Biochemist: What kind of surface does this nanobody cover? Its target is a bacterial globin-sensor domain-containing protein.

The target sequence: MSERQVVDTDTAQEFMSQILDVVDVERLAGIATELEAKSAWFQERLTSAALASMTSDGFEELLGRVFATRGKTRKTLLAMPFEDVRAWMADLLYGDDELPVRFQRFADHLDGVADNLRIDFASELLHFNDPERHWLWTRWMWDPKTKTGSVPLVTYAEYDLGGETAAEVYMKIGRAVAFVHEVGGAAGFQTISRSIFGTDVFLCCVYVVYAYTVLKMRMTQEFNKVMPGLTEFCRRLLGLHRKGPQVAAAPGA

The starting nanobody: QVQLVETGGGLVQPGGSLRLSCTASGFYVDEINMNWVRQAPGKGLEWLSGIIEILESYYYADSVKGRFTISRDNAKNTLYLQMNSLQPDDTAVYFCAKDLNDTVLSFGLGDIDIWGQGTQVTVSS

Computed backbone of the complex, before any changes:
């Protein structure tokens, strides 16, 4: 199936126009640069050798860079035997089995973590450690439960993102994201960055624009004024900003 | 089984304060969008405050901003609503509510998954 049969390039162009009405491309390129730096940081710490020598303190630092591993999820992961979690990460990133098998096996190990956060965590590790080969899948890109997200907003309705397992959906999302990336020139978002991180920023901005539209229809204008600006919203969705004023300060968290 | 139980309602004089509690079971309050909503007699639902989990941010309706404070205690799996400067038009049944998922699109009344039973707050002289 070609990108012309999957991606609605005209709709992607319309979203890019709406995004540029709110923020200039240089600000978006800055976010892509931040993602490049985040990925470089992951790649230094998640090589096979670096992972084999990782300490529990290094793992805790890593979790601080993963959006999915906040709050209870962070505590649950840190309470697991670190040698087991390290082995599970090594299998996910470098194991001999096919990617969907390794993805599902990693998610299945994480007892006590909510299903969606297991998937987000696995995806963040894969993507930021090897952005040329592995893609990001978070709930804002595609939520199978509600059938919402930015990917279906720029793909034709006939393109089925459903699946019986998380691994099956992960692989479908990867194909969809690859097709979205290929239309970046025609849709105009390649100006953000030619790398996959430009596509990540674009899909994140698509989600933000759509979320403002939906929230505006459900909420008053005063509610919409308390939302962060597009750039800050995108940074939070991409795990680039650690902001949680009252939540992060709670004792015992 | 997913459950939300509100406590802390009651009768209070104008200008007074109450703190509502909402204890969750079957899920963790720090992994999902959580909300406070009220319904005055004969009125529709009014969203008051919420946490958009993915943004790690707290939000308030203009009608309660500055008077109400949402907070949570993750160790107790409990959501709170501190209500100050209460007036008679704050009289309502107060509900805590869990969103369907942890995305921004589910935030607020659009995609509520589970409601608590509600707790009555009455503000009168």
């Amino acid at each position: 199936m070609s990108e012309r049969q999957v991606v609605d390039t005209d709709t992607a162009q319309e979203f890019m126009s709406q995004i540029l009405d709110v923020v200039d491309v240089e600000r978006l390129a800055g976010i892509a640069t931040e993602l490049e730096a985040k990925s470089a940081w992951f790649q230094e710490r998640l090589t096979s050798a670096a992972l084999a020598s990782m300490t529990s303190d290094g793992f805790e630092e890593l979790l601080g860079r993963v959006f999915a591993t906040r709050g209870k999820t962070r505590k649950t992961l840190l309470a697991m035997p670190f040698e087991d979690v390290r082995a599970w990460m090594a299998d996910l990133l470098y194991g001999d089995d096919e990617l969907p098998v390794r993805f599902q096996r990693f998610a299945d190990h994480l007892d006590g973590v909510a299903d969606n956060l297991r998937i987000d965590f696995a995806s963040e590790l894969l993507h930021f450690n090897d952005p040329e080969r592995h893609w990001l899948w978070t709930r804002w890109m595609w939520d199978p439960k509600t059938k919402t997200g930015s990917v279906p907003l720029v793909t034709y309705a006939e393109y089925d993102l459903g699946g019986e397992t998380a691994a099956e959906v992960y692989m479908k999302i990867g194909r969809a994201v690859a097709f979205v990336h290929e239309v970046g020139g025609a849709a105009g978002f390649q100006t953000i960055s030619r790398s996959i991180f430009g596509t990540d920023v674009f899909l994140c901005c698509v989600y933000v624009v759509y979320a403002y539209t939906v929230l505006k229809m459900r909420m008053t204008q005063e509610f919409n004024k308390v939302m962060p600006g597009l750039t800050e919203f995108c940074r939070r969705l991409l795990g680039l900003h650690r902001k949680g004023p009252q939540v992060a300060a709670a004792p015992g968290a | 089984q997913v459950q939300l139980v509100e406590t802390g309602g009651g009768l209070v004089q104008p200008g007074g304060s109450l703190r509502l509690s909402c204890t969750a079971s079957g899920f963790y309050v720090d992994e999902i969008n959580m909300n406070w909503v009220r319904q005055a007699p004969g009125k529709g639902l009014e969203w008051l405050s919420g946490i958009i989990e993915i943004l790690e941010s707290y939000y308030y309706a203009d009608s309660v901003k500055g008077r109400f404070t949402i907070s949570r205690d993750n160790a107790k799996n409990t959501l709170y609503l501190q209500m100050n400067s209460l007036q008679p038009d704050d009289t309502a049944v107060y509900f805590c509510a869990k969103d369907l998922n942890d995305t921004v699109l589910s935030f607020g009344l659009g995609d509520i998954d589970i409601w608590g039973q509600g707790t009555q707050v009455t503000v009168s002289s």

Structural biologist: It is a patch of helices and loops that mixes hydrophobic and charged side chains. Every structure and binding effect here is computed, and none is a laboratory measurement. Residues are numbered sequentially along each chain, without an antibody scheme, and each round is built on and compared with the running best.

Biochemist: Round one puts Y28W and D30F into CDR1. What happens?

Structural biologist: Predicted affinity is about unchanged, so the start remains the running best. Neither design can be placed reliably on the target, which leaves no contacts to interpret.

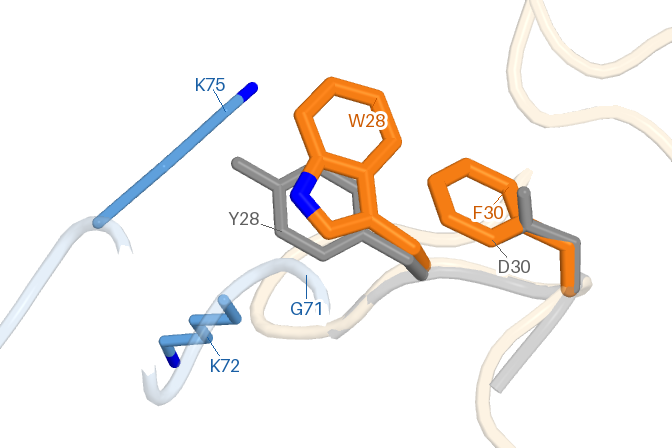
Y28W and D30F near target G71, K72 and K75, with the old binder laid onto the new pose, old side chains gray, new ones orange and target residues blue. The close-ups each come from a single predicted structure, whose polar contacts are dashed; some don't hold up in repeat predictions, and the text doesn't count them.

Biochemist: What about L55E with Y58L, in CDR2?

Structural biologist: The pair is disfavored by the calculation and dropped. It adds a charge and removes an aromatic ring, but with the binding geometry still uncertain, neither change can be blamed.

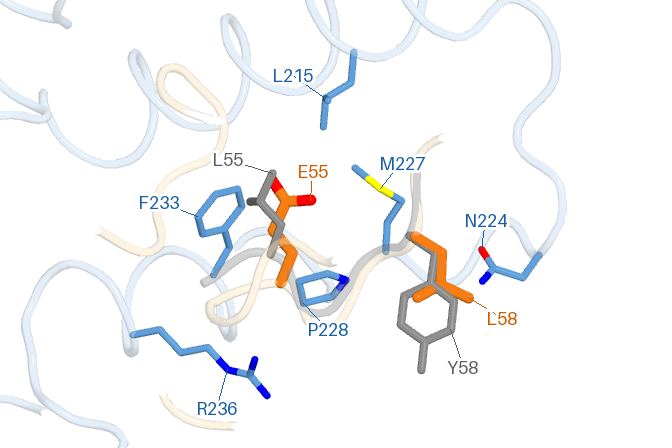
L55E and Y58L, with the old binder overlaid on the new pose, near target M227, P228, F233 and R236.

Biochemist: And I54Y and L55E, together with L105W in CDR3?

Structural biologist: These are expected to hurt, so the start stays. L55E is common to both poorer variants, but it never appears alone, and there is again no dependable pose.

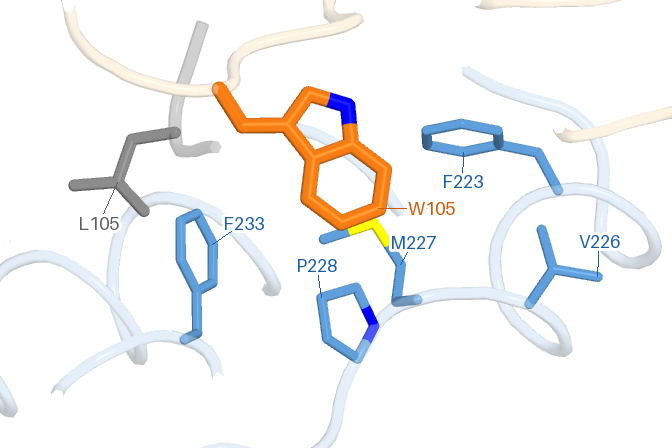
L105W, with the old binder overlaid on the new pose, near target F223, V226, M227 and F233.

Biochemist: Round four pairs D102W and G108L in CDR3.

Structural biologist: Predicted affinity increases, and this becomes the running best. The nanobody now has a credible pose. Its W102 lies against target F67, R139, W140 and L237, while its L108 meets target A211, V214, L215 and M219. Leucine plausibly covers that hydrophobic patch as glycine cannot, although the two substitutions cannot be credited separately.

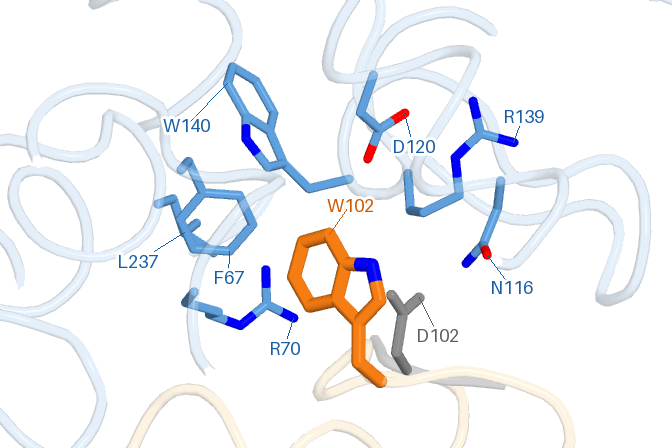
D102W among target F67, R70, R139, W140 and L237.

Biochemist: From there, what does E53I do in CDR2?

Structural biologist: It is predicted to be harmless, but brings no gain and is not kept. Binder E53 forms a salt bridge with target R70, which isoleucine only grazes. New packing of binder I54 on target L237 and binder L109 on target V214 may offset the loss.

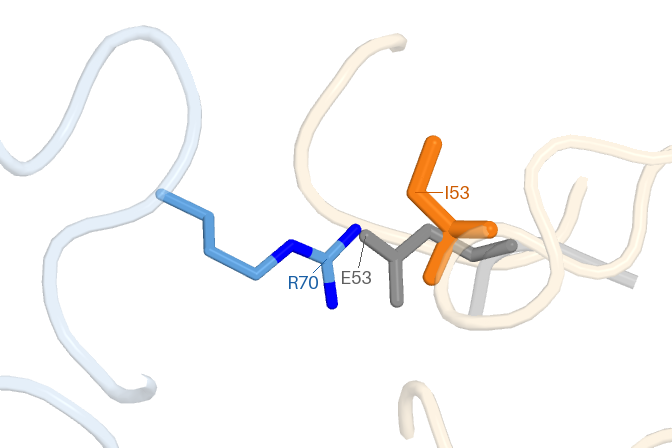
E53I beside target R70.

Biochemist: And I54L, next door?

Structural biologist: That gives a poorer predicted binder, so isoleucine stays. Binder I54 rests against target F67 and R236, with a backbone hydrogen bond to the latter. With leucine the pose becomes uncertain. The two side chains are equal in size, so their branching probably matters.

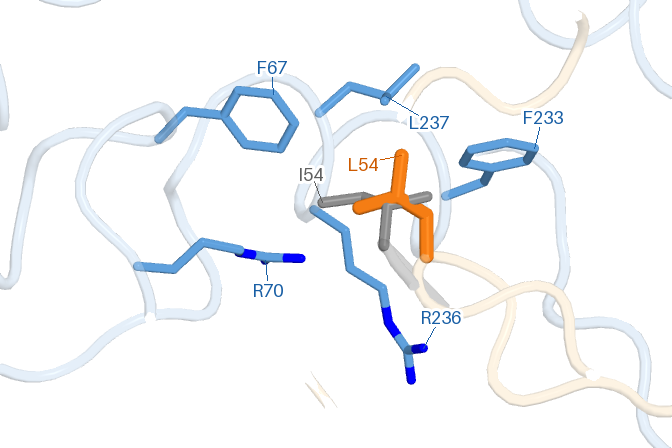
I54L near target F67, F233, R236 and L237.

Biochemist: How does E53G compare?

Structural biologist: Predicted affinity decreases, and glutamate is retained. Glycine cannot bridge to target R70, and no clear pose remains. Since isoleucine is tolerated without that bridge, the likelier problem is a loop made too flexible by having no side chain there.

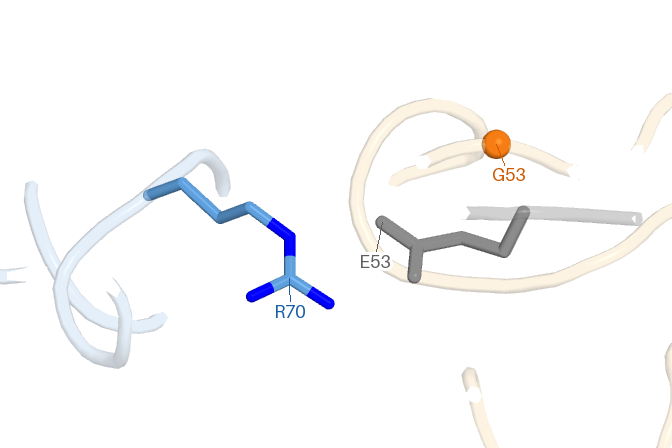
E53G beside target R70.

Biochemist: Round eight combines E31Q, L100Q and W102D.

Structural biologist: The set is favored by the calculation, and all three carry forward. The pose shifts, and binder D102, the starting residue again, trades tryptophan's packing for salt bridges with target R70 and R139. An acid seems well suited to those arginines. Binder Q31 keeps a hydrogen bond to target T73 and now touches target L117, while binder Q100 contacts target T146 just as leucine does. Which substitution drives the gain is unresolved.

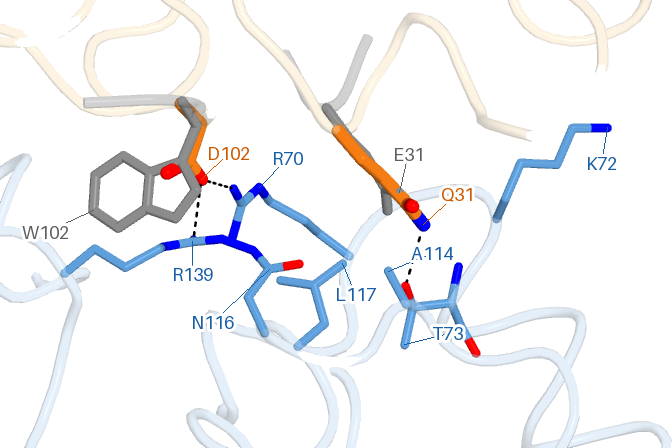
E31Q and W102D with target R70, T73, L117 and R139.

Biochemist: What about D30S, L55F and F107Y, one in each CDR?

Structural biologist: They are predicted to be very harmful and are discarded. In the running best, binder D30 hydrogen-bonds to the backbone of target K72, binder L55 nestles against target P228, F233 and R236, and binder F107 touches target K225. The variant has no trustworthy placement. Crowding at position 55 is one possibility, but any of the three could be responsible.

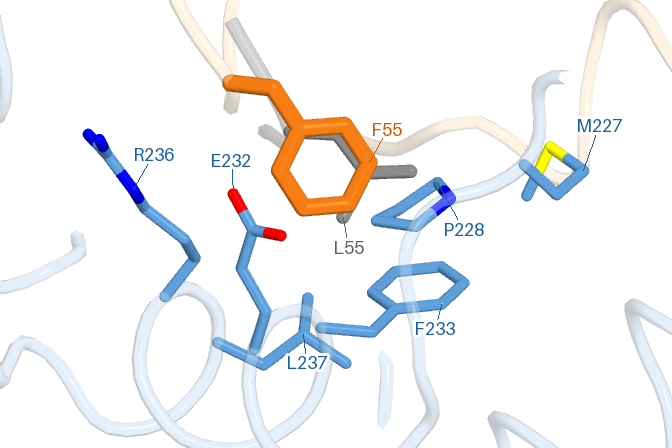
L55F among target M227, P228, F233 and R236.

Biochemist: Round ten brings Y28D, T103S and L105F.

Structural biologist: Predicted affinity decreases sharply, and none is kept. Beforehand, binder Y28 leans on target K72 and binder T103 on target R139. Binder L105 fits against target Y207, Y210, A211 and V214, with a backbone hydrogen bond to Y207. Afterwards the pose is too uncertain to show which contact suffers.

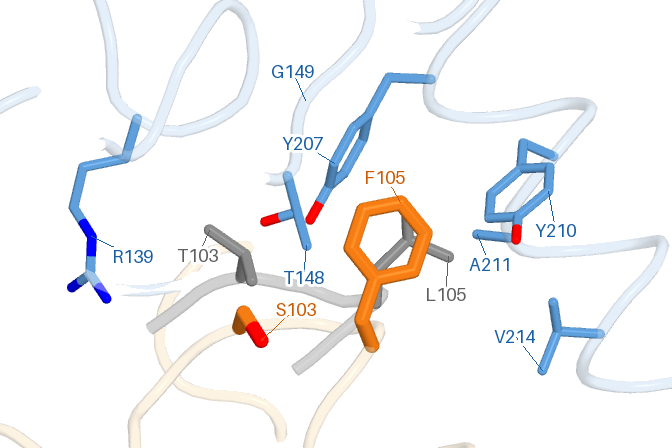
L105F and T103S near target R139, Y207, Y210, A211 and V214.

Biochemist: And L105F alone?

Structural biologist: It is strongly disfavored by the calculation, so leucine stays. This substitution is enough to unsettle the pose. The hydrophobic site between target Y207 and V214 probably accommodates leucine's branched tip but not a larger, rigid ring.

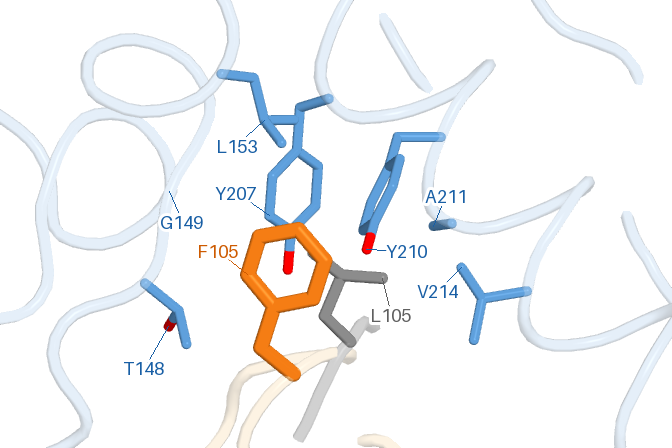
L105F among target T148, Y207, Y210, A211 and V214.

Biochemist: Back in CDR1, what does Y28Q do?

Structural biologist: It is expected to hurt and is set aside. The tyrosine ring lies against target K72, whereas glutamine finds no lasting partner. Elsewhere, binder L55 loses its packing on target R236 and binder S57 its hydrogen bond to that arginine, which new contacts apparently fail to make up for.

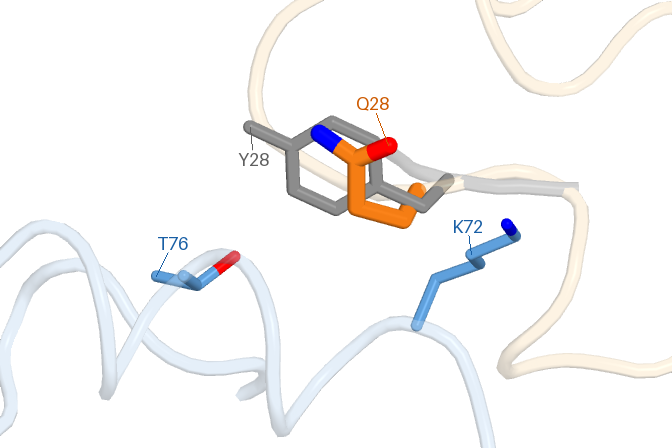
Y28Q near target K72 and T76.

Biochemist: And Y28D by itself?

Structural biologist: Predicted affinity holds about level, so the running best keeps tyrosine. Aspartate stays against target K72 and adds a salt bridge to it. Taken with glutamine's result, this suggests that engaging the lysine matters, and that either a ring or a negative charge will do.

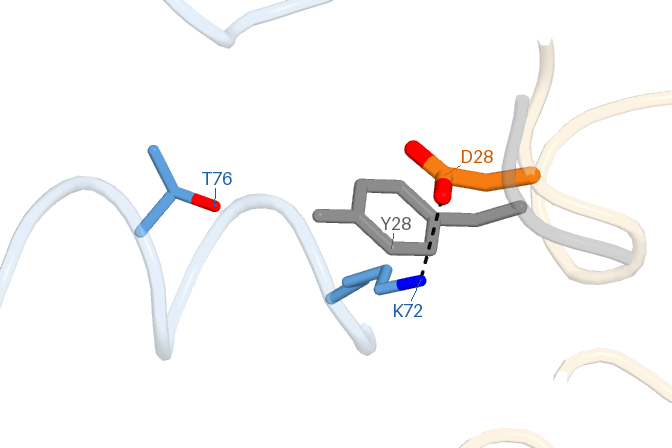
Y28D near target K72 and T76.

Biochemist: Round fourteen is N101S, in CDR3.

Structural biologist: This is a much better predicted binder and becomes the running best. Serine keeps asparagine's hydrogen bond to target D143 but gives up its packing on target R139. Meanwhile binder Y59 moves from target K225 to target F223 and V226. A shorter side chain may let the interface seat more comfortably. The contacts do not fully explain so large a gain, though, since binder D62 loses a hydrogen bond to target N224 and approaches the like-charged target E222.

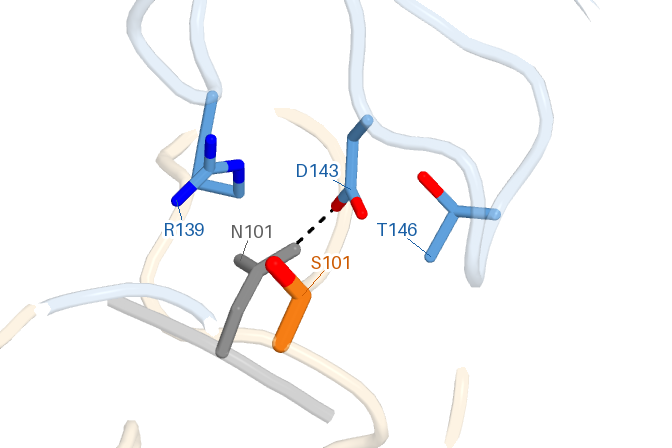
N101S with target R139, D143 and T146.

Biochemist: What about T103W?

Structural biologist: It is expected to hurt badly, and threonine remains. Binder T103 sits against target R139 and D143. Tryptophan reaches target R139, W140 and Y207, even hydrogen-bonding to Y207, but the pose shifts. Binder Q31 loses target T73 and L117, and binder I54 loses target L237. The bulky ring seems to gain local contacts at the expense of the wider fit.

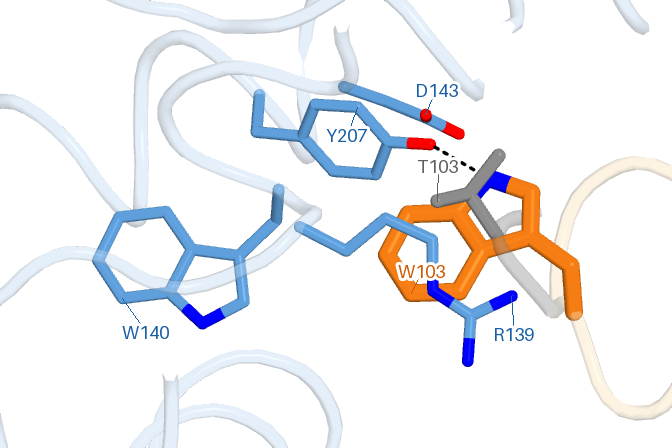
T103W with target R139, W140, D143 and Y207.

Biochemist: And Y58T combined with L105F?

Structural biologist: The result is a far poorer predicted binder, with no reliable pose, and is not adopted. Binder Y58 has no consistent target contact, whereas binder L105 touches target T148, Y207, Y210, A211 and V214. Given its earlier effect alone, L105F is the likely cause, though Y58T could contribute.

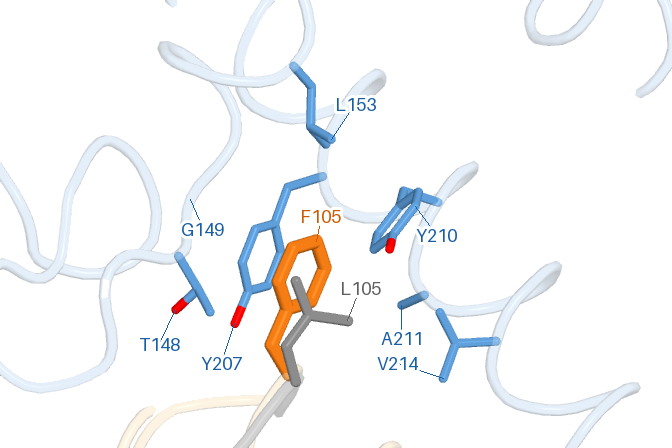
L105F near target T148, Y207, Y210, A211 and V214.

Biochemist: Which design comes out best overall?

Structural biologist: The one from round fourteen, which differs from the start by E31Q, L100Q, N101S and G108L. It is a far better predicted binder than the start, although confidence in its modelled interface is only moderate.

Its sequence: QVQLVETGGGLVQPGGSLRLSCTASGFYVDQINMNWVRQAPGKGLEWLSGIIEILESYYYADSVKGRFTISRDNAKNTLYLQMNSLQPDDTAVYFCAKDQSDTVLSFLLGDIDIWGQGTQVTVSS

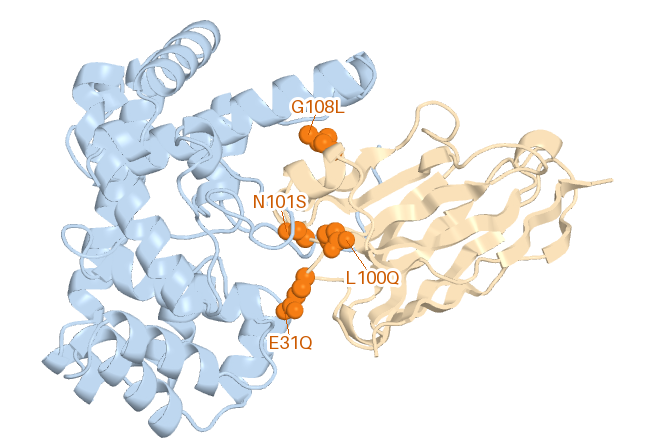
The whole final complex, with the target pale blue, the binder pale orange and side chains that differ from the start as orange spheres.

Biochemist: So what does this target want from a binder?

Structural biologist: The predictions favor closely fitting hydrophobic side chains at the center. Binder V104, L105, L108 and L109 cover the target helix from Y207 to L215. Binder I54 and L55 meet target F67, F233, R236 and L237, and the rings of binder W47, Y59 and F107 gather around target F223. Several of these positions are never varied alone, so their roles rest on the modelled contacts.

Around that center, the predictions favor a small hydrogen-bonding residue at binder position 101 for target D143, and tyrosine or aspartate at binder position 28 for target K72. Binder Q31, Q100 and D102 are supported as a group, while binder position 53 accepts glutamate or isoleucine beside target R70.

In the binder, the calculations argue against glutamine at 28, glycine at 53, leucine at 54 and, most strongly, tryptophan at 103 or phenylalanine at 105. On this surface, side-chain shape appears to count for more than added bulk.